Target, a DUF222 domain-containing protein from Nocardia (possibly one domain of it): MALDITAELITSDITPEYARYFPTNQGGHWLLSWLPEIPLTREQAINGMVLDETLSDPHLTDTATAMELAAHRARTLGTTLAAVVIRLSIRILEREAPEPPTPIPPPMTPSQPPEPIPTP

Starting antibody Fv, numbered sequentially along each chain: VH: QVQLQESGPGLVKPSETLSLTCTVSGFSVSRSSLSWIRQPPGKGLEWIGYINYSGRTKFHSPLKSRVTISVDTSKNQFSLKLSSVTAADTAVYYCAKKEGYVPKKPPPPNSFAYWGQGTLVTVSS VL: DIQMTQSPSSLSASVGDRVTITCRASENVYIDLAWYQQKQGKAPKLLLYAVDFSDDGVPSRFSGSGSGTDYTLTISSLQPEDFATYFCQHSKSKPWTFGQGTKLEIK

Here is the predicted structure of the unmutated complex.
Amino acid sequence: MALDITAELITSDITPEYARYFPTNQGGHWLLSWLPEIPLTREQAINGMVLDETLSDPHLTDTATAMELAAHRARTLGTTLAAVVIRLSIRILEREAPEPPTPIPPPMTPSQPPEPIPTP
Amino acid sequence: QVQLQESGPGLVKPSETLSLTCTVSGFSVSRSSLSWIRQPPGKGLEWIGYINYSGRTKFHSPLKSRVTISVDTSKNQFSLKLSSVTAADTAVYYCAKKEGYVPKKPPPPNSFAYWGQGTLVTVSS
Amino acid sequence: DIQMTQSPSSLSASVGDRVTITCRASENVYIDLAWYQQKQGKAPKLLLYAVDFSDDGVPSRFSGSGSGTDYTLTISSLQPEDFATYFCQHSKSKPWTFGQGTKLEIK
Repeated sequence: MALDITAELITSDITPEYARYFPTNQGGHWLLSWLPEIPLTREQAINGMVLDETLSDPHLTDTATAMELAAHRARTLGTTLAAVVIRLSIRILEREAPEPPTPIPPPMTPSQPPEPIPTP
Repeated sequence: QVQLQESGPGLVKPSETLSLTCTVSGFSVSRSSLSWIRQPPGKGLEWIGYINYSGRTKFHSPLKSRVTISVDTSKNQFSLKLSSVTAADTAVYYCAKKEGYVPKKPPPPNSFAYWGQGTLVTVSS
Repeated sequence: DIQMTQSPSSLSASVGDRVTITCRASENVYIDLAWYQQKQGKAPKLLLYAVDFSDDGVPSRFSGSGSGTDYTLTISSLQPEDFATYFCQHSKSKPWTFGQGTKLEIK
């Protein structure tokens, strides 16, 4: 599992979930795509992305140690592992299969993050 | 590349069943979901429902009693059936698919990146 | 169900103008908001998702903003090819609903 972490965007190599930074006059906050109702610190956003990757990989969820760490990460988000599992299970049922990689996209537009992203 | 193509009769009589097929390519139907969306002439878009990779369906509540969505994996086809049609069901019908996950790209969950060209179905006696 | 209300229903503008289209949700949709462009006789095309992320190939003149219940699409310098109808869509909960559309005509 590997996260791509920038100043404004955190993405995953294995899931479509992401975290995004929203600046404000008082410094801003992060939001997770799967938990958008809770404004987060950068560390909490990273923990949420790691939690998503952990629960999306069956090899990582088959030990008591991995589940205890996942429960700890859920607490850092102000929630429980049980609540996270319910939320992510719904999202996982609606995910698409991975697409093949596409060519490097055109240069980044000023209003959007750099395009690391293949098209359909 | 992902492609979607709607097909079916353009004219359906009232009280009969509207039946459409979406033929797809460029992705695996066994790992994908698909939505049907309609647009009455000169009006907005209405999500009808979807089918996911496991065959589970969900529908817009007012249509639920009249709608069936199914998949035929051997033909790479999705189907829509809408029973007991009236003039209010006259619309352009689209099949649409959200972006699949590609590593290092955040796909928009439940936003439709791929659309068929649409097919007009007129309900008229 | 979450209702999406767009304004204006139509507008006319000249090439080079800055255009703003608004979308109001009946309840908070957070970041689960997308914008589509639909040209006459064509299927809708995804422009923006997650409020302001661009789909591939979307010109930089298209930008989005907003939170809570109020969202906007801005075209910073209108081009002749931008004549179309624009729709917002939420994906917060099912059913996923669309705004009624805003028709943009070029003077």

At the starting site, the heavy chain met target residues L93 to A97, where a helix ended in an acidic loop, and CDR-H3 extended across target T11 to Y18. The light chain covered target strand residues R20 and F22 and loop residues P36 and E37. Nothing was measured; all structures and outcomes were computed predictions. In each trial, the parent was the best design so far.

## Trial 1: heavy P103

Taken alone, P to N at heavy position 103 was predicted to bind less tightly than the parent. The proline had rested against target D13, and the variant could not be placed reliably. Its ring may have helped to shape CDR-H3, and proline was retained.

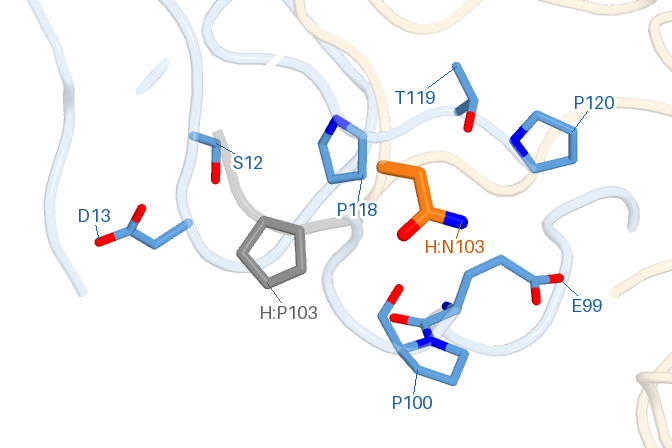
Heavy P103 (gray) to N (orange), overlaid on the parent's pose, with target residues (blue) including S12, D13 and E99. Here and below, any dashes link polar atoms that lie close in one sampled model; some don't hold up in repeat predictions, and the text doesn't count them.

## Trial 2: light K92

K to R at light position 92 was annotated as affinity-enhancing in the prediction and was carried forward. Lysine had made no stable contact from CDR-L3, whereas arginine lay against target E37 and formed a salt bridge with it. Its longer reach plausibly outweighed the nearby positive charge of target R87. The pose also shifted, and light F53 lost contact with target L9.

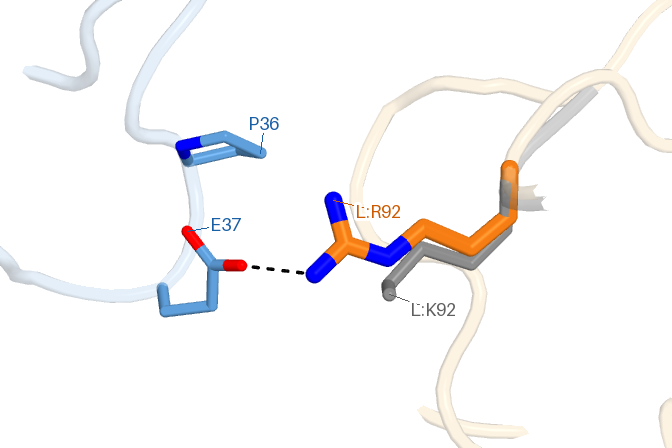
Light K92 to R, with target P36 and E37.

## Trial 3: light I31

In silico, I to M at light position 31 lowered affinity sharply relative to the parent, which was kept. This CDR-L1 isoleucine had sat against target Y18 and F22; methionine gave no dependable pose. A longer, flexible side chain may have fitted these aromatic rings poorly.

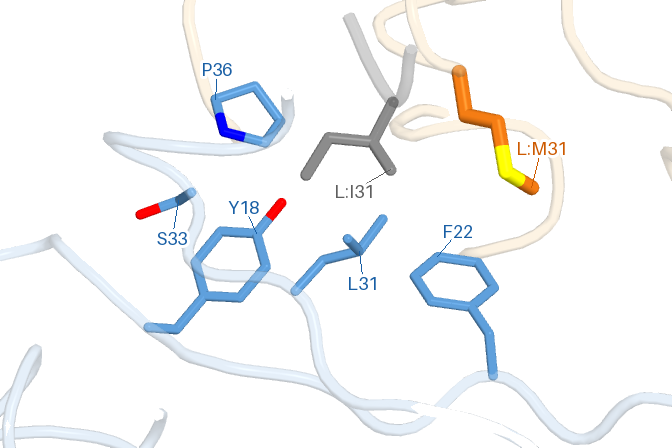
Light I31 to M, overlaid on the parent's pose, with target Y18, F22 and P36.

## Trial 4: heavy Y114

On its own, Y to T at heavy position 114 was predicted to bind about as tightly as the parent and was not adopted. Tyrosine had only grazed target E99, which may explain why losing that contact mattered little. Meanwhile, heavy Y101 gained contact with target P98 but lost hydrogen bonds to the target backbone at S12 and T15.

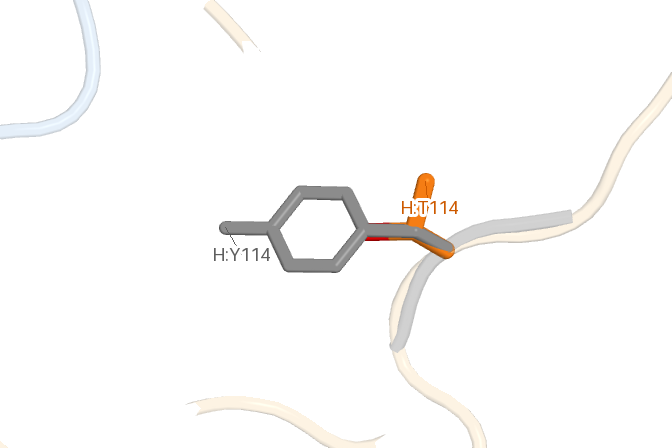
Heavy Y114 to T, with the parent overlaid on the new pose and no target residue near enough to draw.

## Trial 5: heavy K98

K to I at heavy position 98 was computed to be strongly affinity-lowering and was discarded. The lysine had donated a hydrogen bond to the backbone of target E94 and lain along target E96. The variant's placement was uncertain, but isoleucine's lack of a side-chain donor and positive charge probably suited this acidic segment poorly.

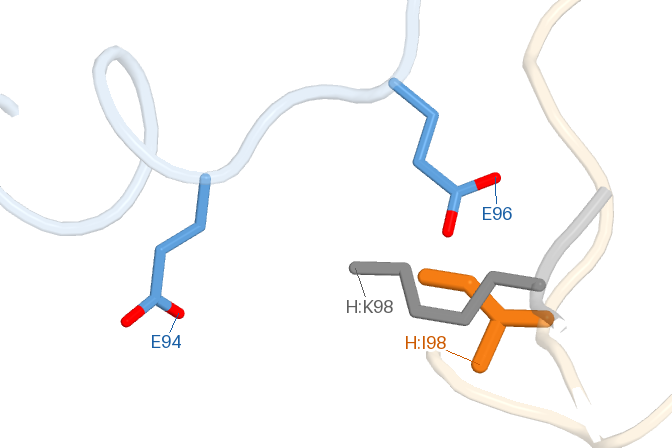
Heavy K98 to I, with target E94 and E96.

## Trial 6: light I31

With I to V at light position 31, modelled affinity fell far below that of the parent, so isoleucine stayed. No reliable pose emerged. Valine preserved the branching but may have been too short to pack against target Y18 and F22. Together with methionine, it suggested a need for a particular size and shape beyond hydrophobicity.

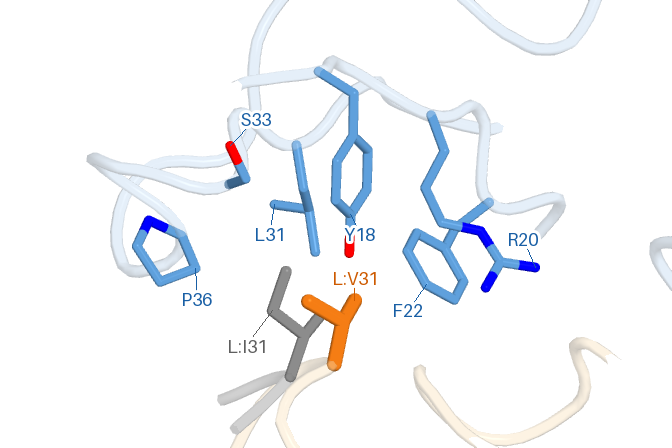
Light I31 to V, with target Y18, R20 and F22.

## Trial 7: heavy G100

Taken alone, G to K at heavy position 100 was expected to bind about as tightly as the parent, which was retained. Glycine had brushed target E96, A97 and E99. Lysine only skimmed E96 and formed no salt bridge, so its charge apparently added little. Light R92 also stopped packing against target E37.

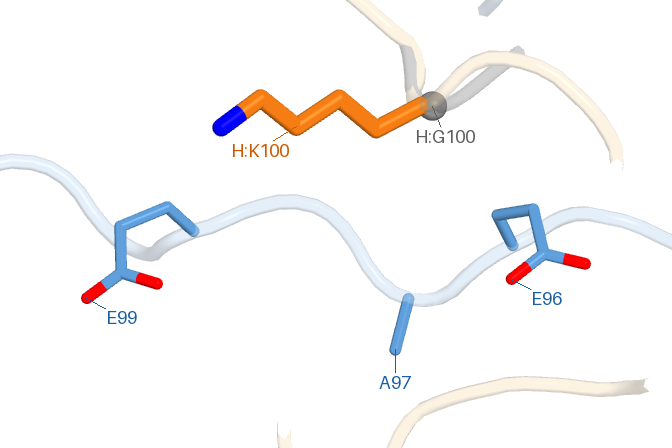
Heavy G100 to K, with target E96, A97 and E99.

## Trial 8: heavy S33

S to T at heavy position 33 was annotated as severely affinity-lowering in the prediction and was dropped. This CDR-H1 serine had hydrogen-bonded to target E96 through both backbone and side chain. Threonine kept the hydroxyl, so its extra methyl group may have crowded the arrangement, although the pose was too uncertain to show this.

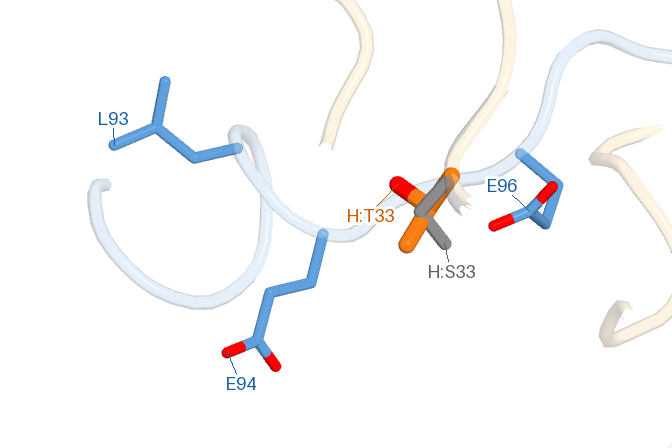
Heavy S33 to T, overlaid on the parent's pose, with target L93, E94 and E96.

## Trial 9: heavy P107

In silico, P to G at heavy position 107 improved affinity, and the variant became the parent. Proline had leaned on target Y18, while glycine made only glancing contact with target P16 and Y18. These contacts did not explain the gain; a freer backbone may have let CDR-H3 settle more comfortably.

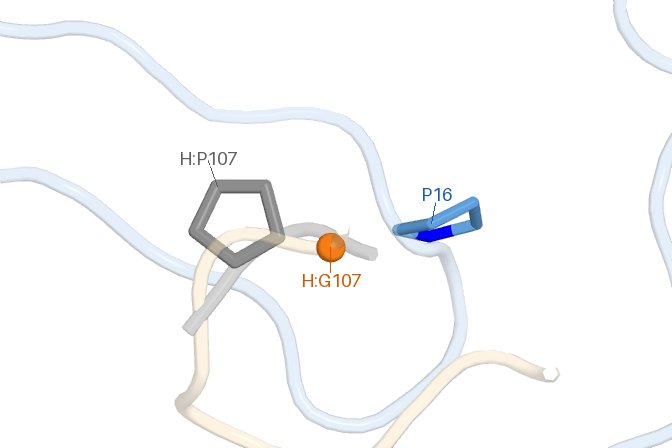
Heavy P107 to G near target P16, with the parent overlaid on the new pose.

## Trial 10: light Y30

By itself, Y to G at light position 30 was predicted to bind far less tightly than the parent and was rejected. The ring had covered target P36 and E37, whereas glycine scarcely reached P36. That loss was the likeliest cause, but contacts also changed elsewhere. Heavy R31 lost its backbone hydrogen bond to target A97, and heavy G100 and Y114 lost interactions with target E99, while heavy Y53 and K104 gained packing against target L93 and D13, respectively.

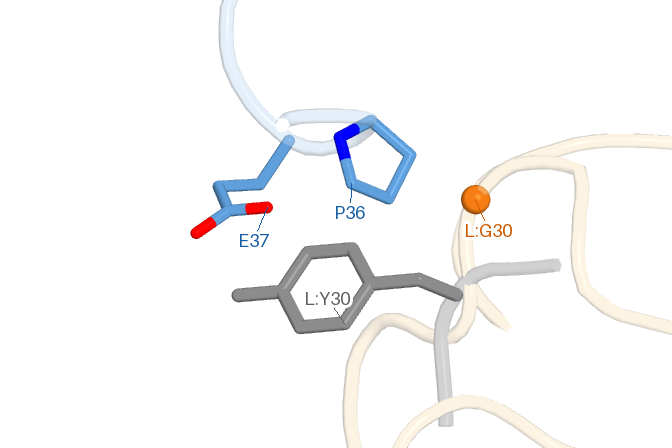
Light Y30 to G, with target P36 and E37.

## Trial 11: heavy Y50

Y to N at heavy position 50 was computed to be affinity-preserving, leaving the parent unchanged. Both side chains hydrogen-bonded to target E94, suggesting that a polar group sufficed without the ring. Heavy K97 gained packing against target E96, while heavy Y114 lost its packing against target E99.

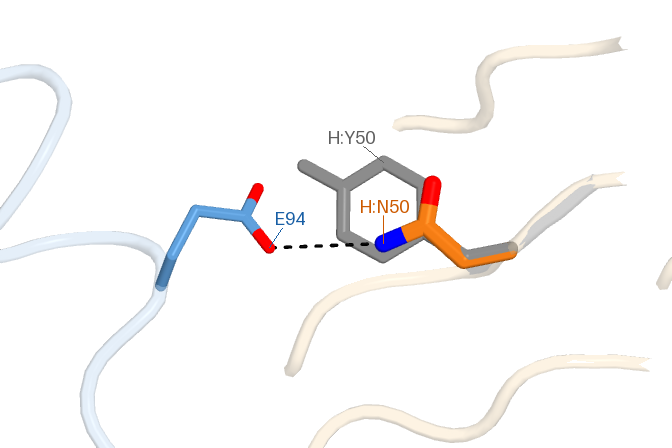
Heavy Y50 to N near target E94, with the parent overlaid on the new pose.

## Trial 12: heavy K97

With K to R at heavy position 97, modelled affinity was on par with the parent, and lysine stayed. Arginine kept the salt bridge to target E96, packed against that residue and also bridged to target E99. Heavy K104 gained packing against target D13, but heavy R31 lost its backbone hydrogen bond to target A97, possibly offsetting the gains.

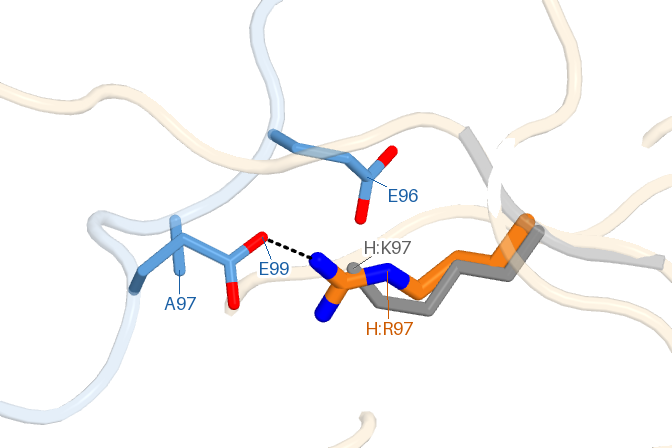
Heavy K97 to R, with target E96, A97 and E99.

## Trial 13: light S54

Taken alone, S to I at light position 54 was predicted to bind about as tightly as the parent and was not kept. Neither residue engaged the target consistently, so the added hydrophobic surface in CDR-L2 presumably went unused.

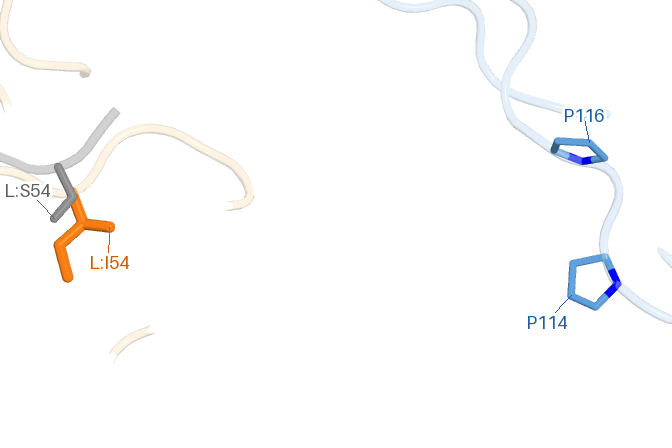
Light S54 to I, with target P114 and P116.

## Trial 14: heavy Y101

Y to F at heavy position 101 was annotated as affinity-enhancing in the prediction and was carried forward. Phenylalanine preserved the packing along target D13 to P16 and the backbone hydrogen bond with target E99. It gave up the hydrogen bond to the backbone of target I14 but added contact with target P98, and heavy K104 gained packing against target D13. A less polar ring may have better suited this proline-lined surface.

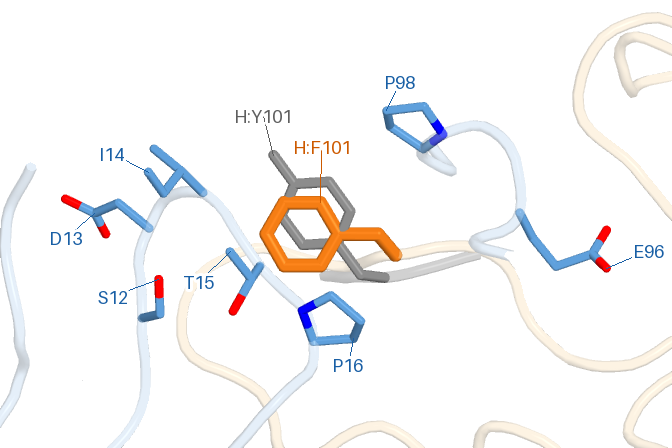
Heavy Y101 to F, with target S12 to P16, E96 and P98.

## Trial 15: heavy P109

In silico, P to K at heavy position 109 caused a steep decline in affinity relative to the parent and was discarded. Proline had made only marginal contact with target R91, and the variant had no trustworthy pose. Repulsion from that arginine or an altered loop shape could have been responsible.

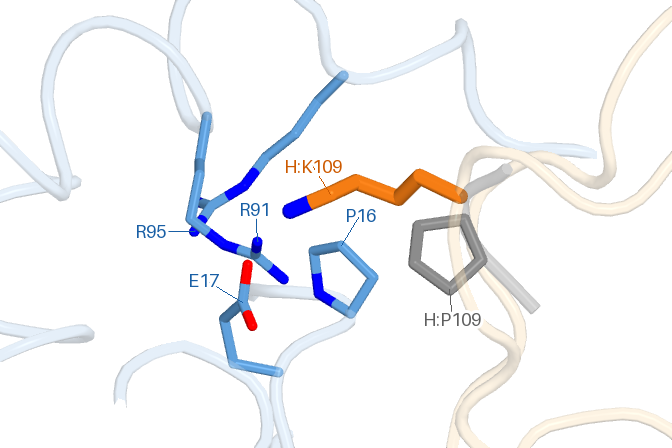
Heavy P109 to K, overlaid on the parent's pose, with target P16, E17, R91 and R95.

## Trial 16: heavy K104

On its own, K to G at heavy position 104 was predicted to bind less tightly than the parent, which was kept. Lysine had packed and formed a salt bridge with target D13, while its backbone hydrogen-bonded to target T11 and S12. In a shifted pose, glycine made only a backbone hydrogen bond to target D4. Heavy S32 also lost its hydrogen bond to target E96, and light I31 its packing against target P36, suggesting that lysine had helped to anchor the pose.

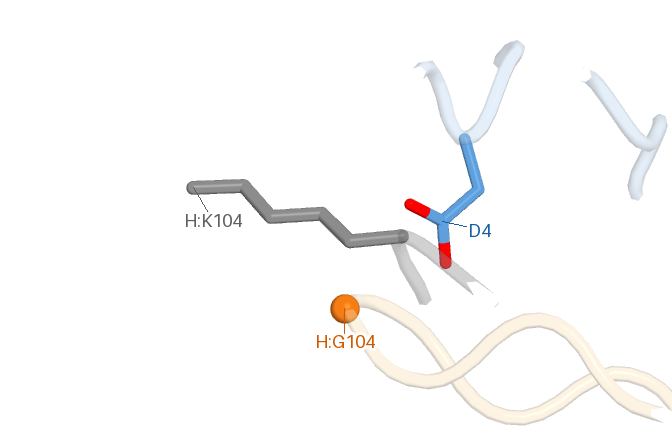
Heavy K104 to G near target D4, with the parent overlaid on the new pose.

## Final design and target preferences

Best design overall: VH: QVQLQESGPGLVKPSETLSLTCTVSGFSVSRSSLSWIRQPPGKGLEWIGYINYSGRTKFHSPLKSRVTISVDTSKNQFSLKLSSVTAADTAVYYCAKKEGFVPKKPGPPNSFAYWGQGTLVTVSS VL: DIQMTQSPSSLSASVGDRVTITCRASENVYIDLAWYQQKQGKAPKLLLYAVDFSDDGVPSRFSGSGSGTDYTLTISSLQPEDFATYFCQHSRSKPWTFGQGTKLEIK

It combined K to R at light position 92, P to G at heavy position 107 and Y to F at heavy position 101. Its predicted binding was far better than at the start, with moderate confidence in the interface.

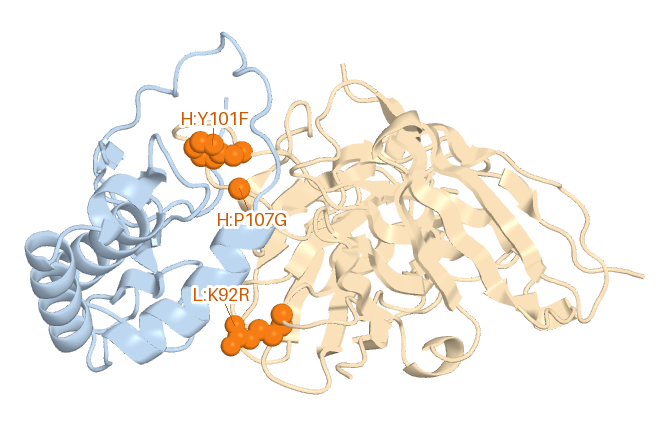
The final complex, with the target pale blue, the binder pale orange and the replaced side chains as orange spheres.

The predictions favored donors and positive charges around target E94 and E96: a small serine at heavy 33, lysine at heavy 98, and lysine or arginine at heavy 97. They also favored salt bridges from heavy K104 to target D13 and from light R92 to target E37. The preferred packing came from phenylalanine at heavy 101 against target D13 to P16 and P98, tyrosine at light 30 against target P36 and E37, and isoleucine at light 31 against target Y18 and F22.

Within CDR-H3, the predictions preferred glycine at heavy 107 but proline at heavy 103 and 109, each against a single alternative. The replacements at heavy 50, 100 and 114 and light 54 made little difference. The predictions disfavored resizing light I31, enlarging heavy S33, making heavy K98 hydrophobic, removing the side chains of light Y30 or heavy K104, and placing lysine at heavy 109 beside target R91.